Side-chain swaps in a minibinder for an NAD(P)-binding protein

The target is an NAD(P)-binding domain-containing protein.

Target sequence: MQRIAIIGGTGMTGQCAVDYALEKGLTVRLLYRTEATVPERFKSKVQLVQGDVTNYEDVKRLIEGVDGVSVILGTRNKLEATTELSQGTENLIKAMKEAKLSKFSIVMSSFLLRSLNEVPAVFHRLNEEHQRMLDLTKASGLEYIAILPPHIADEPASGYTVTHDEAPGRLVSKFDLGKFIIESLDQPEHYGKVCGIAKAVPKTA

Starting binder sequence: MSEREREIRERWEALTPAEKAAARKLLRELRARMKGNENPADDFMDVVERLKKKMPEIKFSEKFIDLVGDLL

Co-folded model of the target and the binder:
């Protein structure tokens, strides 16, 4: 990767992904809605694109000439997200196909690996929205990395484990997750995979 | 008072004092942690699992968990 677009780069984990991408020397194009949400440290370091992921033309403009895309769409509205995340995902996939761009990493939730009765009722609507995002992602035919983190902790990077189709643990550092979101774009072993991630545990003696 | 609010109140009043204490602690921790986070459902369950270890005498049933979710 040399040039990437980042959607959701103003949130907690998204900022960690932007910081890591910049540390790697990547050119970062950052989608934002309102300037007040953009960290000051990014304004001289990233290419800013004002827009909304639910606006198809904004997405087309964002991804023009990039090598890959990272999507970290969180619960901006606490529990009221209905279709905005899946609409944004659909717009991105359509725009990527039109641009002949294949690689994207996308963050959802480890609850997609659990049976429905293990999900608290208050999160059922959000979980349904994440399931729509995953269904769209799997049906895309693109080189996606579907990332399903557990609890994202505000703690230093300490190393992480990645598995396929299962959750390897209950916690991951926001810095480790940010690293994987970016690194996975260049890791063919994860293409077309549903990835669980968690803090690495030391081997026992 | 709405039908939903009345149902929630009845479920709360059915809790033991120990269960009410656990629910209050859980709500306090959840409200502090879930602001601006990308993964609120996993945060919820992380707090629940940690509290289970501290309060093994409390049964964190599906009904108890759902009540706490409704009170968020």
């Amino acid at each position: 990767m040399q040039r990437i677009a980042i959607i959701g780069g103003t949130g907690m984990t998204g900022q960690c992904a932007v910081d890591y991408a910049l540390e790697k020397g990547l050119t970062v194009r950052l989608l934002y809605r309102t300037e007040a949400t953009v960290p000051e440290r990014f304004k001289s370091k990233v290419q800013l694109v004002q827009g909304d992921v639910t606006n198809y033309e904004d997405v087309k403009r964002l991804i023009e000439g990039v090598d890959g895309v990272s999507v970290i769409l969180g619960t901006r509205n606490k529990l009221e997200a209905t279709t905005e995340l899946s609409q944004g995902t659909e717009n991105l996939i359509k725009a990527m196909k039109e641009a002949k761009l294949s690689k994207f990493s996308i963050v959802m939730s480890s609850f997609l690996l659990r049976s429905l009765n293990e999900v608290p009722a208050v999160f059922h609507r959000l979980n349904e929205e994440h399931q729509r995002m995953l269904d769209l992602t799997k049906a895309s035919g693109l080189e996606y990395i579907a990332i399903l983190p557990p609890h994202i902790a505000d703690e230093p990077a300490s190393g992480y484990t990645v598995t396929h189709d299962e959750a390897p643990g209950r916690l991951v550092s926001k810095f480790d997750l940010g690293k994987f979101i970016i690194e996975s774009l260049d890791q063919p072993e994860h293409y077309g995979k549903v990835c669980g991630i968690a803090k690495a545990v030391p081997k026992t003696a | 008072m709405s039908e939903r609010e009345r149902e929630i109140r009845e479920r709360w009043e059915a809790l033991t004092p120990a269960e009410k204490a656990a629910a209050r602690k859980l709500l306090r921790e959840l409200r502090a942690r879930m602001k601006g986070n990308e993964n609120p459902a996993d945060d919820f369950m992380d707090v629940v699992e940690r509290l289970k270890k501290k309060m093994p005498e409390i049964k964190f049933s599906e009904k108890f968990i759902d009540l706490v979710g409704d009170l968020l």

All structures and all effects on binding described here are computed, not measured.

Does swapping the binder's alanine 41 to glycine improve binding? No, predicted binding gets worse. Ala41, in helix 3, rests against the target's Phe111 and Phe123. The variant cannot be placed reliably on the target, but removing the methyl group probably costs both hydrophobic contact and helix stability.

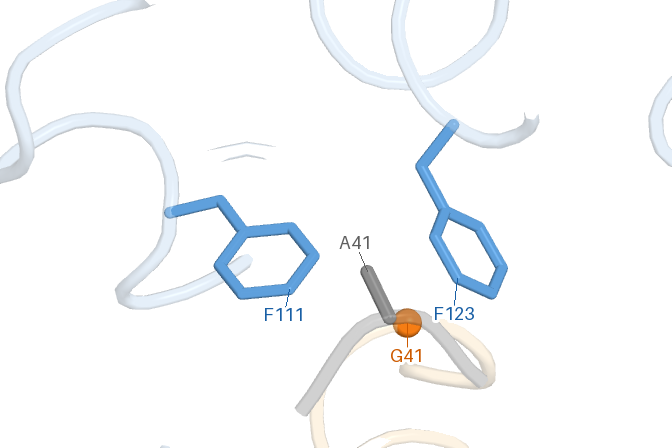
Alanine 41 to glycine, with the old side chain in gray, the new residue in orange and the target's Phe111 and Phe123 in blue. Each close-up shows one of several predicted models, with close polar atoms joined by dashes; the text follows the consensus of the predictions, so the two can differ.

Does changing aspartate 66 to tyrosine hurt or help? It is predicted to hurt binding. Asp66, in helix 4, hydrogen-bonds to the backbone of the target's Ala121. The variant's placement is uncertain, though a bulky ring plausibly cannot reproduce that short polar link.

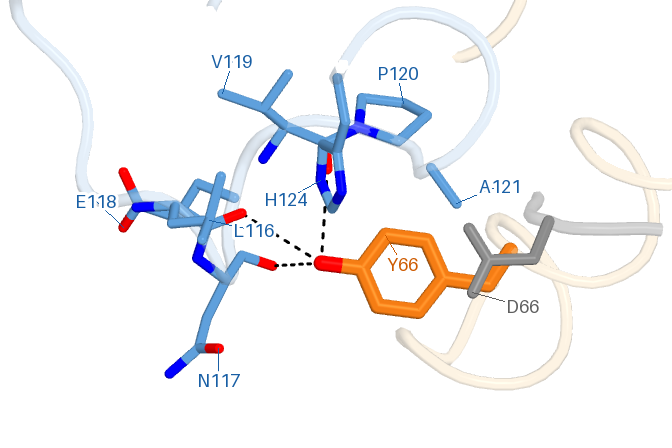
Aspartate 66 to tyrosine, near the target's Pro120, Ala121 and His124.

Would swapping isoleucine 65 to lysine disrupt binding? No, it enhances modelled binding, and this variant becomes the incumbent, the design that later swaps build on. Ile65, in helix 4, leans on the target's Pro120, whereas lysine hydrogen-bonds to the backbone of Glu118. A long side chain ending in an amine seems to suit this target loop. The binder's own loop also gains bonds to the target's Thr75 and Asn77, although the binder's Met45 loses some packing.

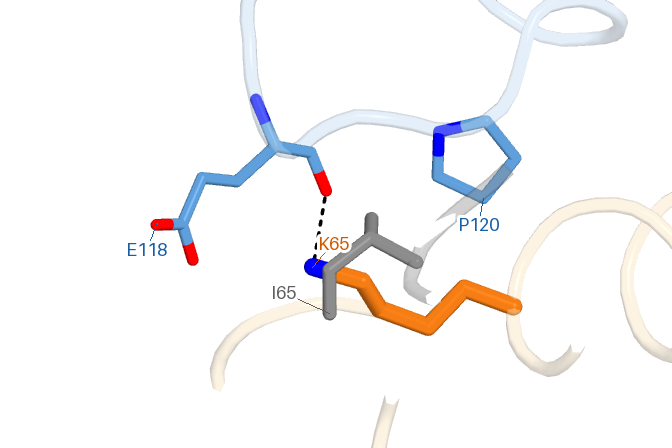
Isoleucine 65 to lysine, beside the target's Glu118 and Pro120.

Does a variant with aspartate 43 to glutamate and lysine 65 to histidine outperform the incumbent? No, it is predicted to bind far worse. Asp43, in helix 3, bonds to the target's His151, and Lys65 to the target's Glu118 backbone. Altered reach could spoil either link, but there is no dependable structure to show which swap is responsible.

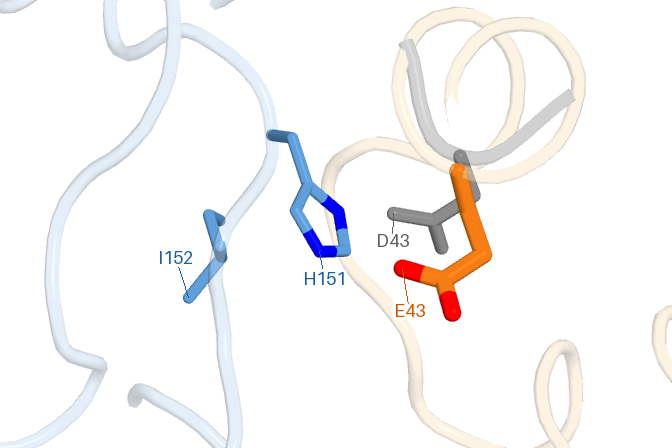
Aspartate 43 to glutamate, with the target's His151 and Ile152.

Do aspartate 43 to serine and glutamate 62 to lysine improve binding? Yes, according to the prediction, and both carry forward. Ser43 keeps the hydrogen bond to the target's His151 and also nestles against it. In helix 4, Lys62 lies against the target's Asn117, which glutamate only grazes. Either closer fit, or the loss of negative charge, could explain the gain.

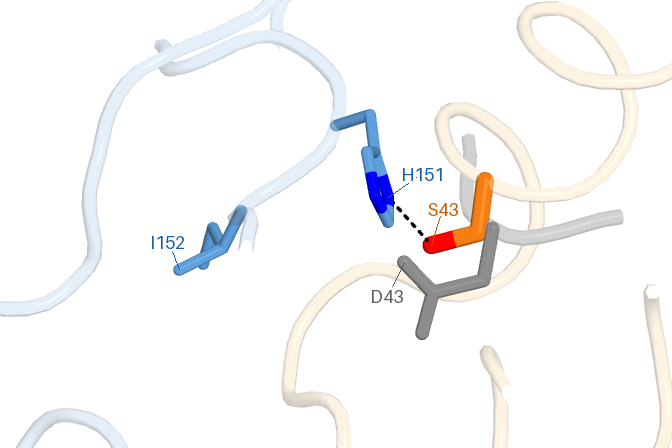
Aspartate 43 to serine, with the target's His151 and Ile152.

Do glutamate 38 to serine and aspartate 66 to leucine hurt or help? They hurt computed binding badly. From the binder's loop, Glu38 bonds to the backbone of the target's Met12 and Thr13 and to the Thr13 side chain. Serine makes none of these bonds, presumably being too short. Leu66 trades the bond to the target's Ala121 for contact with Pro120. Two polar anchors go at once, so their costs cannot be separated.

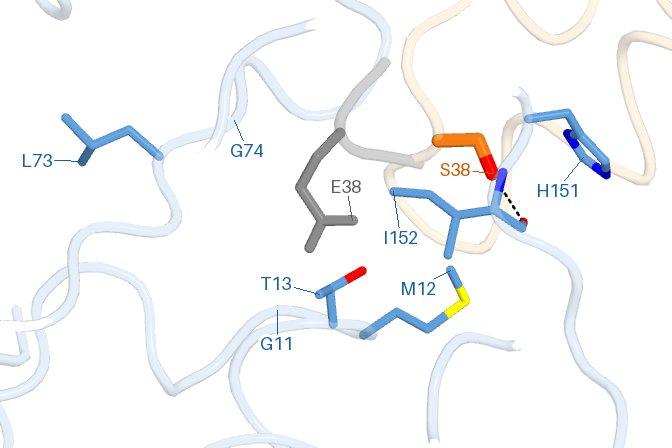
Glutamate 38 to serine, near the target's Met12, Thr13 and His151.

Would changing arginine 33 to alanine disrupt binding? No, predicted binding looks undisturbed, and the incumbent stays. Arg33, in helix 2, touches and hydrogen-bonds to the target's His151, while alanine makes no lasting contact. The link may be dispensable, or offset by contacts gained at the binder's Asn39 and Met45.

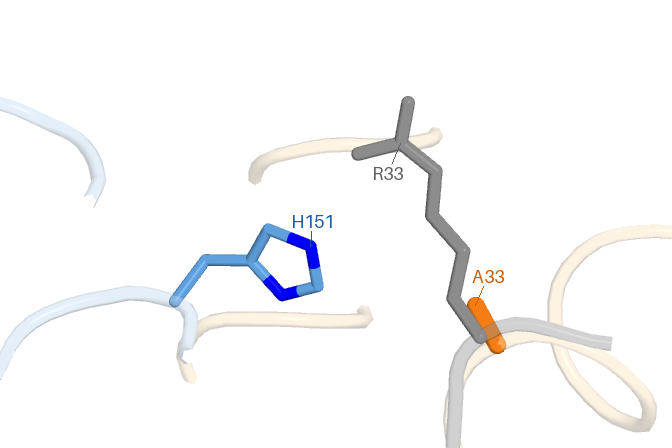
Arginine 33 to alanine, beside the target's His151.

Does the glutamate 49 to alanine variant outperform the incumbent? No, it underperforms in the model. Glu49, in helix 3, only brushes the target's Arg170 here, and alanine loses even that. So light a contact hardly explains the result, though opposite charges can attract without close packing.

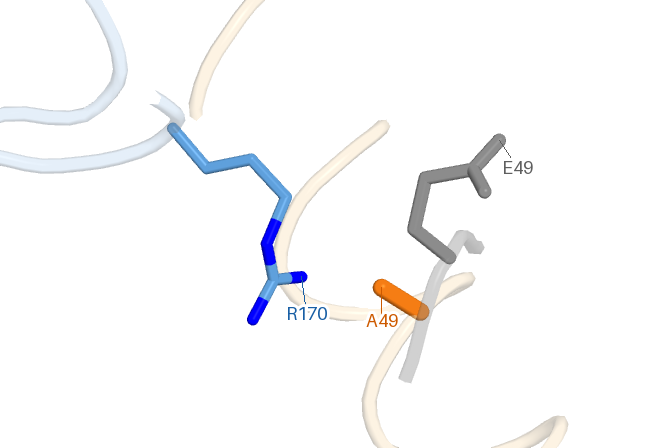
Glutamate 49 to alanine, beside the target's Arg170.

Do leucine 30 to alanine and aspartate 46 to phenylalanine improve binding? Yes, predicted binding improves greatly, and both join the incumbent. Asp46, in helix 3, meets only the target's His151, while the phenyl ring spreads across His151, Arg170 and Leu171, all of which offer flat or nonpolar surfaces. Position 30, in helix 2, has no stable target contact either way. The ring is thus the likelier cause, although this round does not isolate it.

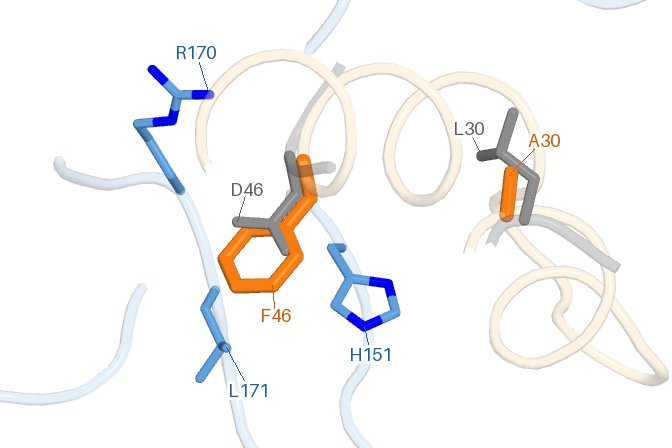
Aspartate 46 to phenylalanine and leucine 30 to alanine, with the target's His151, Arg170 and Leu171.

Does swapping aspartate 42 to isoleucine hurt or help? It is expected to hurt binding severely. Asp42, in helix 3, hydrogen-bonds to the target's Ser109 and Ser110 while sitting against Phe111, Pro150 and His151. Isoleucine keeps much of the packing but cannot bond to either serine, which suggests that this site needs a polar partner.

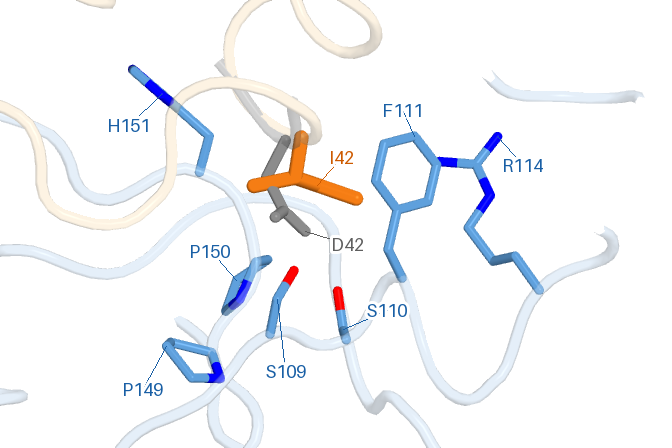
Aspartate 42 to isoleucine, among the target's Ser109, Ser110, Phe111 and Pro150.

Would changing lysine 35 to arginine disrupt binding? No, computed binding is about the same, and lysine stays. Both side chains merely skim the target's Asn77 from the binder's loop, so the swap preserves the charge and alters little else.

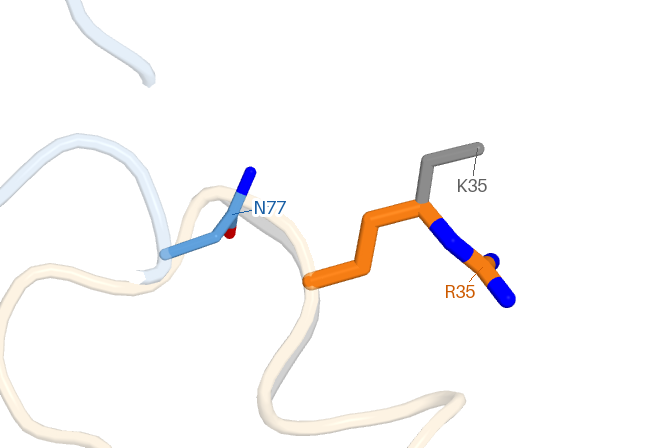
Lysine 35 to arginine, beside the target's Asn77.

Does a variant with methionine 34 to tyrosine and methionine 45 to leucine beat the incumbent? No, its predicted binding falls far behind. Met34, in helix 2, lies against the target's Phe123, but tyrosine meets Leu79 instead. Met45, in helix 3, spans the target's Phe111, Glu118 and Val119, while leucine reaches only Phe111. Flexible methionines may follow these surfaces better, though either swap could dominate the loss.

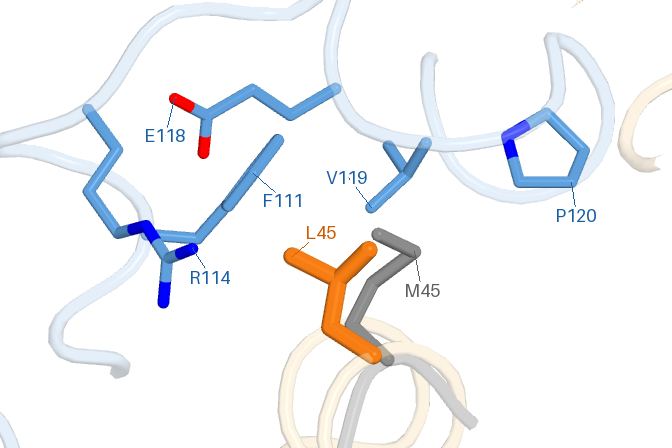
Methionine 45 to leucine, with the target's Phe111, Glu118 and Val119.

Do methionine 34 to tyrosine and aspartate 42 to tyrosine improve binding? No, they make modelled binding much worse. Tyr34 again leaves the target's Phe123 for Leu79. Tyr42 gains a hydrogen bond to the target's Arg114 but gives up those to Ser109 and Ser110. That echoes the isoleucine result, yet Tyr34 is common to this round and the previous one and may share the blame.

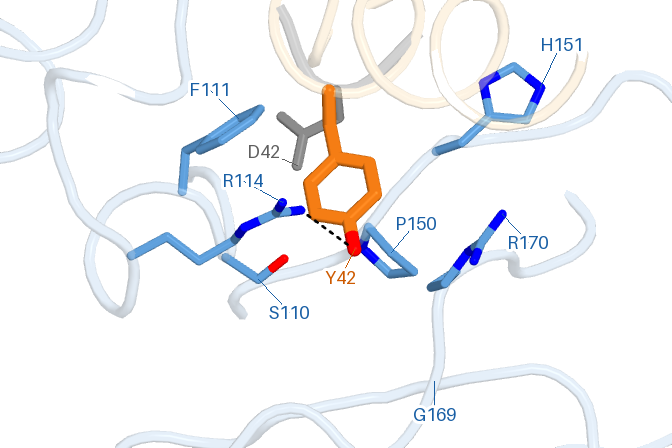
Aspartate 42 to tyrosine, among the target's Ser110, Phe111, Arg114 and Arg170.

Do serine 43 to leucine and lysine 65 to glutamine hurt or help? They hurt predicted binding. Leu43 still touches the target's His151 but cannot hydrogen-bond to it. In the incumbent, Lys65 makes both a backbone bond and a salt bridge with the target's Glu118, which neutral glutamine scarcely reaches. Either polar loss could matter.

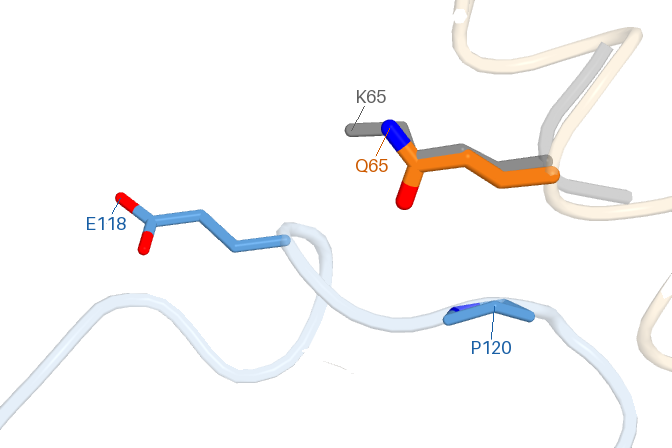
Lysine 65 to glutamine, beside the target's Glu118 and Pro120.

Would proline 40 to methionine and glycine 69 to methionine disrupt binding? Yes, binding is predicted to weaken. Pro40, at the start of helix 3, fits against the target's Leu79 and Leu126, and methionine exchanges Leu126 for Asn77. In helix 4, Met69 covers the target's Pro120, Val122 and Phe123, where glycine makes almost no contact. The added packing may come at the expense of fit elsewhere, or proline's rigidity may be missed.

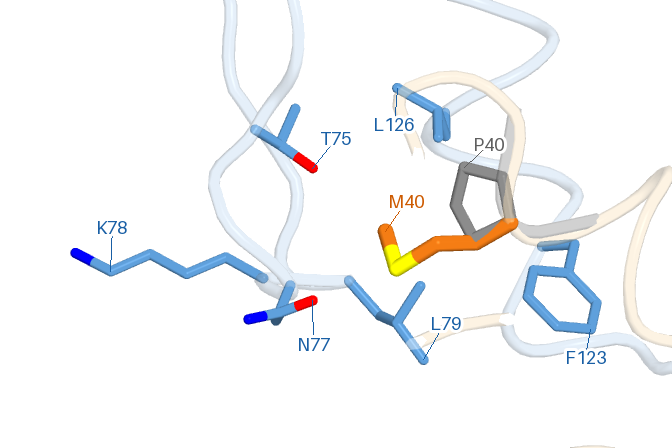
Proline 40 to methionine, with the target's Asn77, Leu79 and Leu126.

Does the methionine 45 to phenylalanine variant outperform the incumbent? No, it is computed to bind less well. The ring keeps the target's Phe111 but meets Arg114 and Arg170 in place of Glu118 and Val119. The binder's Lys62 also loses its hold on the target's Asn117 to Val119, so methionine seems better shaped to keep that loop engaged.

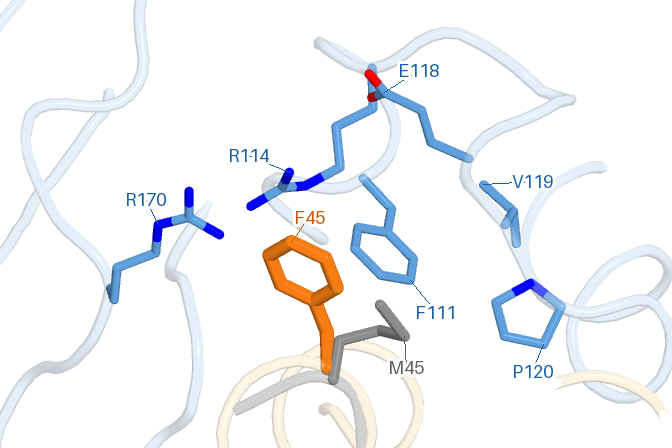
Methionine 45 to phenylalanine, among the target's Phe111, Arg114, Val119 and Arg170.

Do aspartate 42 to serine and lysine 65 to valine improve binding? No, the pair is predicted to be roughly neutral and is not kept. Ser42 retains a hydrogen bond to the target's Ser109. Val65 stays against the target's Pro120 but loses Glu118. The contacts do not fully explain why this costs so little, though new bonds from the binder's Glu38 and Asn39 may compensate.

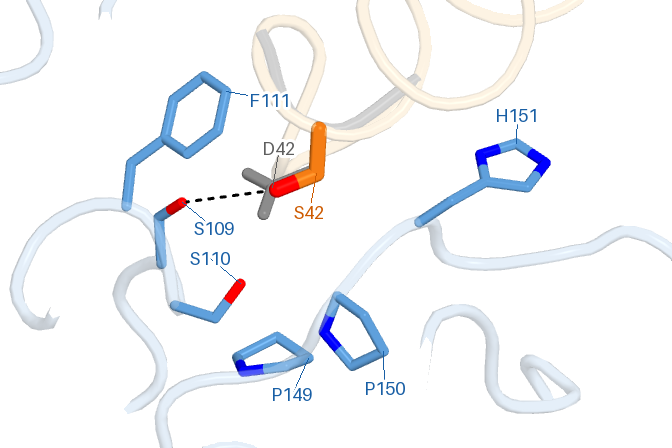
Aspartate 42 to serine, with the target's Ser109, Ser110 and Pro150.

Does swapping aspartate 42 to glutamate hurt or help? Neither, by prediction, so aspartate stays. The longer acid bonds to the target's Ser110 and the Phe111 backbone, and forms salt bridges with Arg114 and Arg170. Those bridges bring no net gain, perhaps because the side chain's bond to Ser109 and some neighbouring contacts are lost.

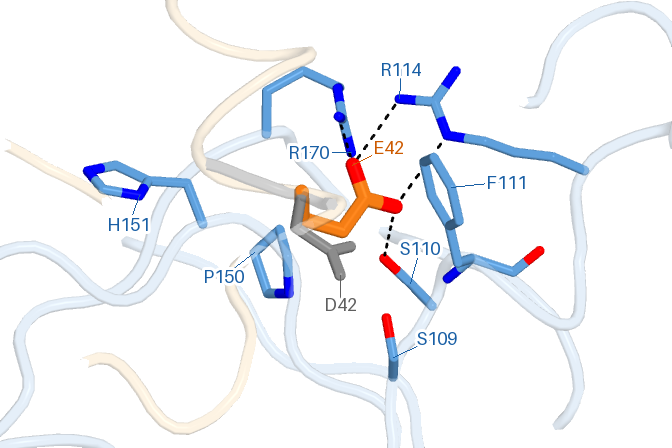
Aspartate 42 to glutamate, among the target's Ser110, Phe111, Arg114 and Arg170.

The best design overall carries leucine 30 to alanine, aspartate 43 to serine, aspartate 46 to phenylalanine, glutamate 62 to lysine and isoleucine 65 to lysine. It is predicted to bind far better than the start, with a confidently modelled interface.

Final binder sequence: MSEREREIRERWEALTPAEKAAARKLLREARARMKGNENPADSFMFVVERLKKKMPEIKFSKKFKDLVGDLL

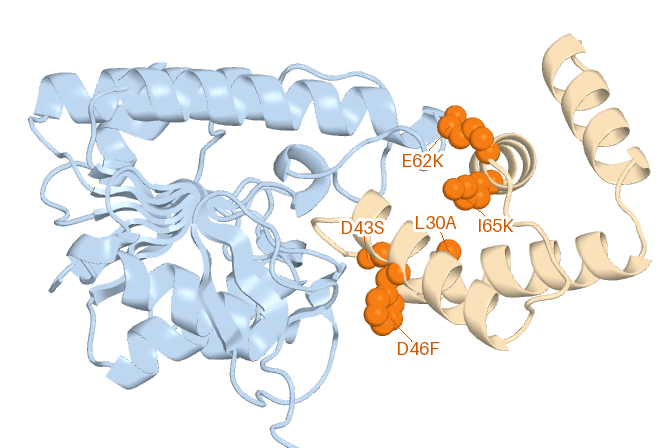
The final complex, with the target in pale blue, the binder in pale orange and side chains that differ from the start as orange spheres.

The predictions favor a binder whose helix 3 combines polar anchors with fitted hydrophobic packing. Position 42 wants a side chain that bonds to the target's Ser109 or Ser110, as aspartate, glutamate and serine do and isoleucine and tyrosine do not. Single swaps also support Ala41 against the target's phenylalanines, flexible Met45, and acidic Glu49 near the target's Arg170. Paired swaps point, less firmly, to aromatic Phe46, small polar Ser43 and Pro40, along with Glu38 in the preceding loop and Met34 in helix 2.

On helix 4, the predictions favor Asp66 and Lys65 bonding to the target's loop backbone, probably aided by Lys62, although Val65 is tolerated alongside Ser42. Binder positions 33 and 35 allow some latitude. The models argue against glycine at 41, a purely nonpolar side chain at 42, phenylalanine at 45, tyrosine at 66 and possibly tyrosine at 34.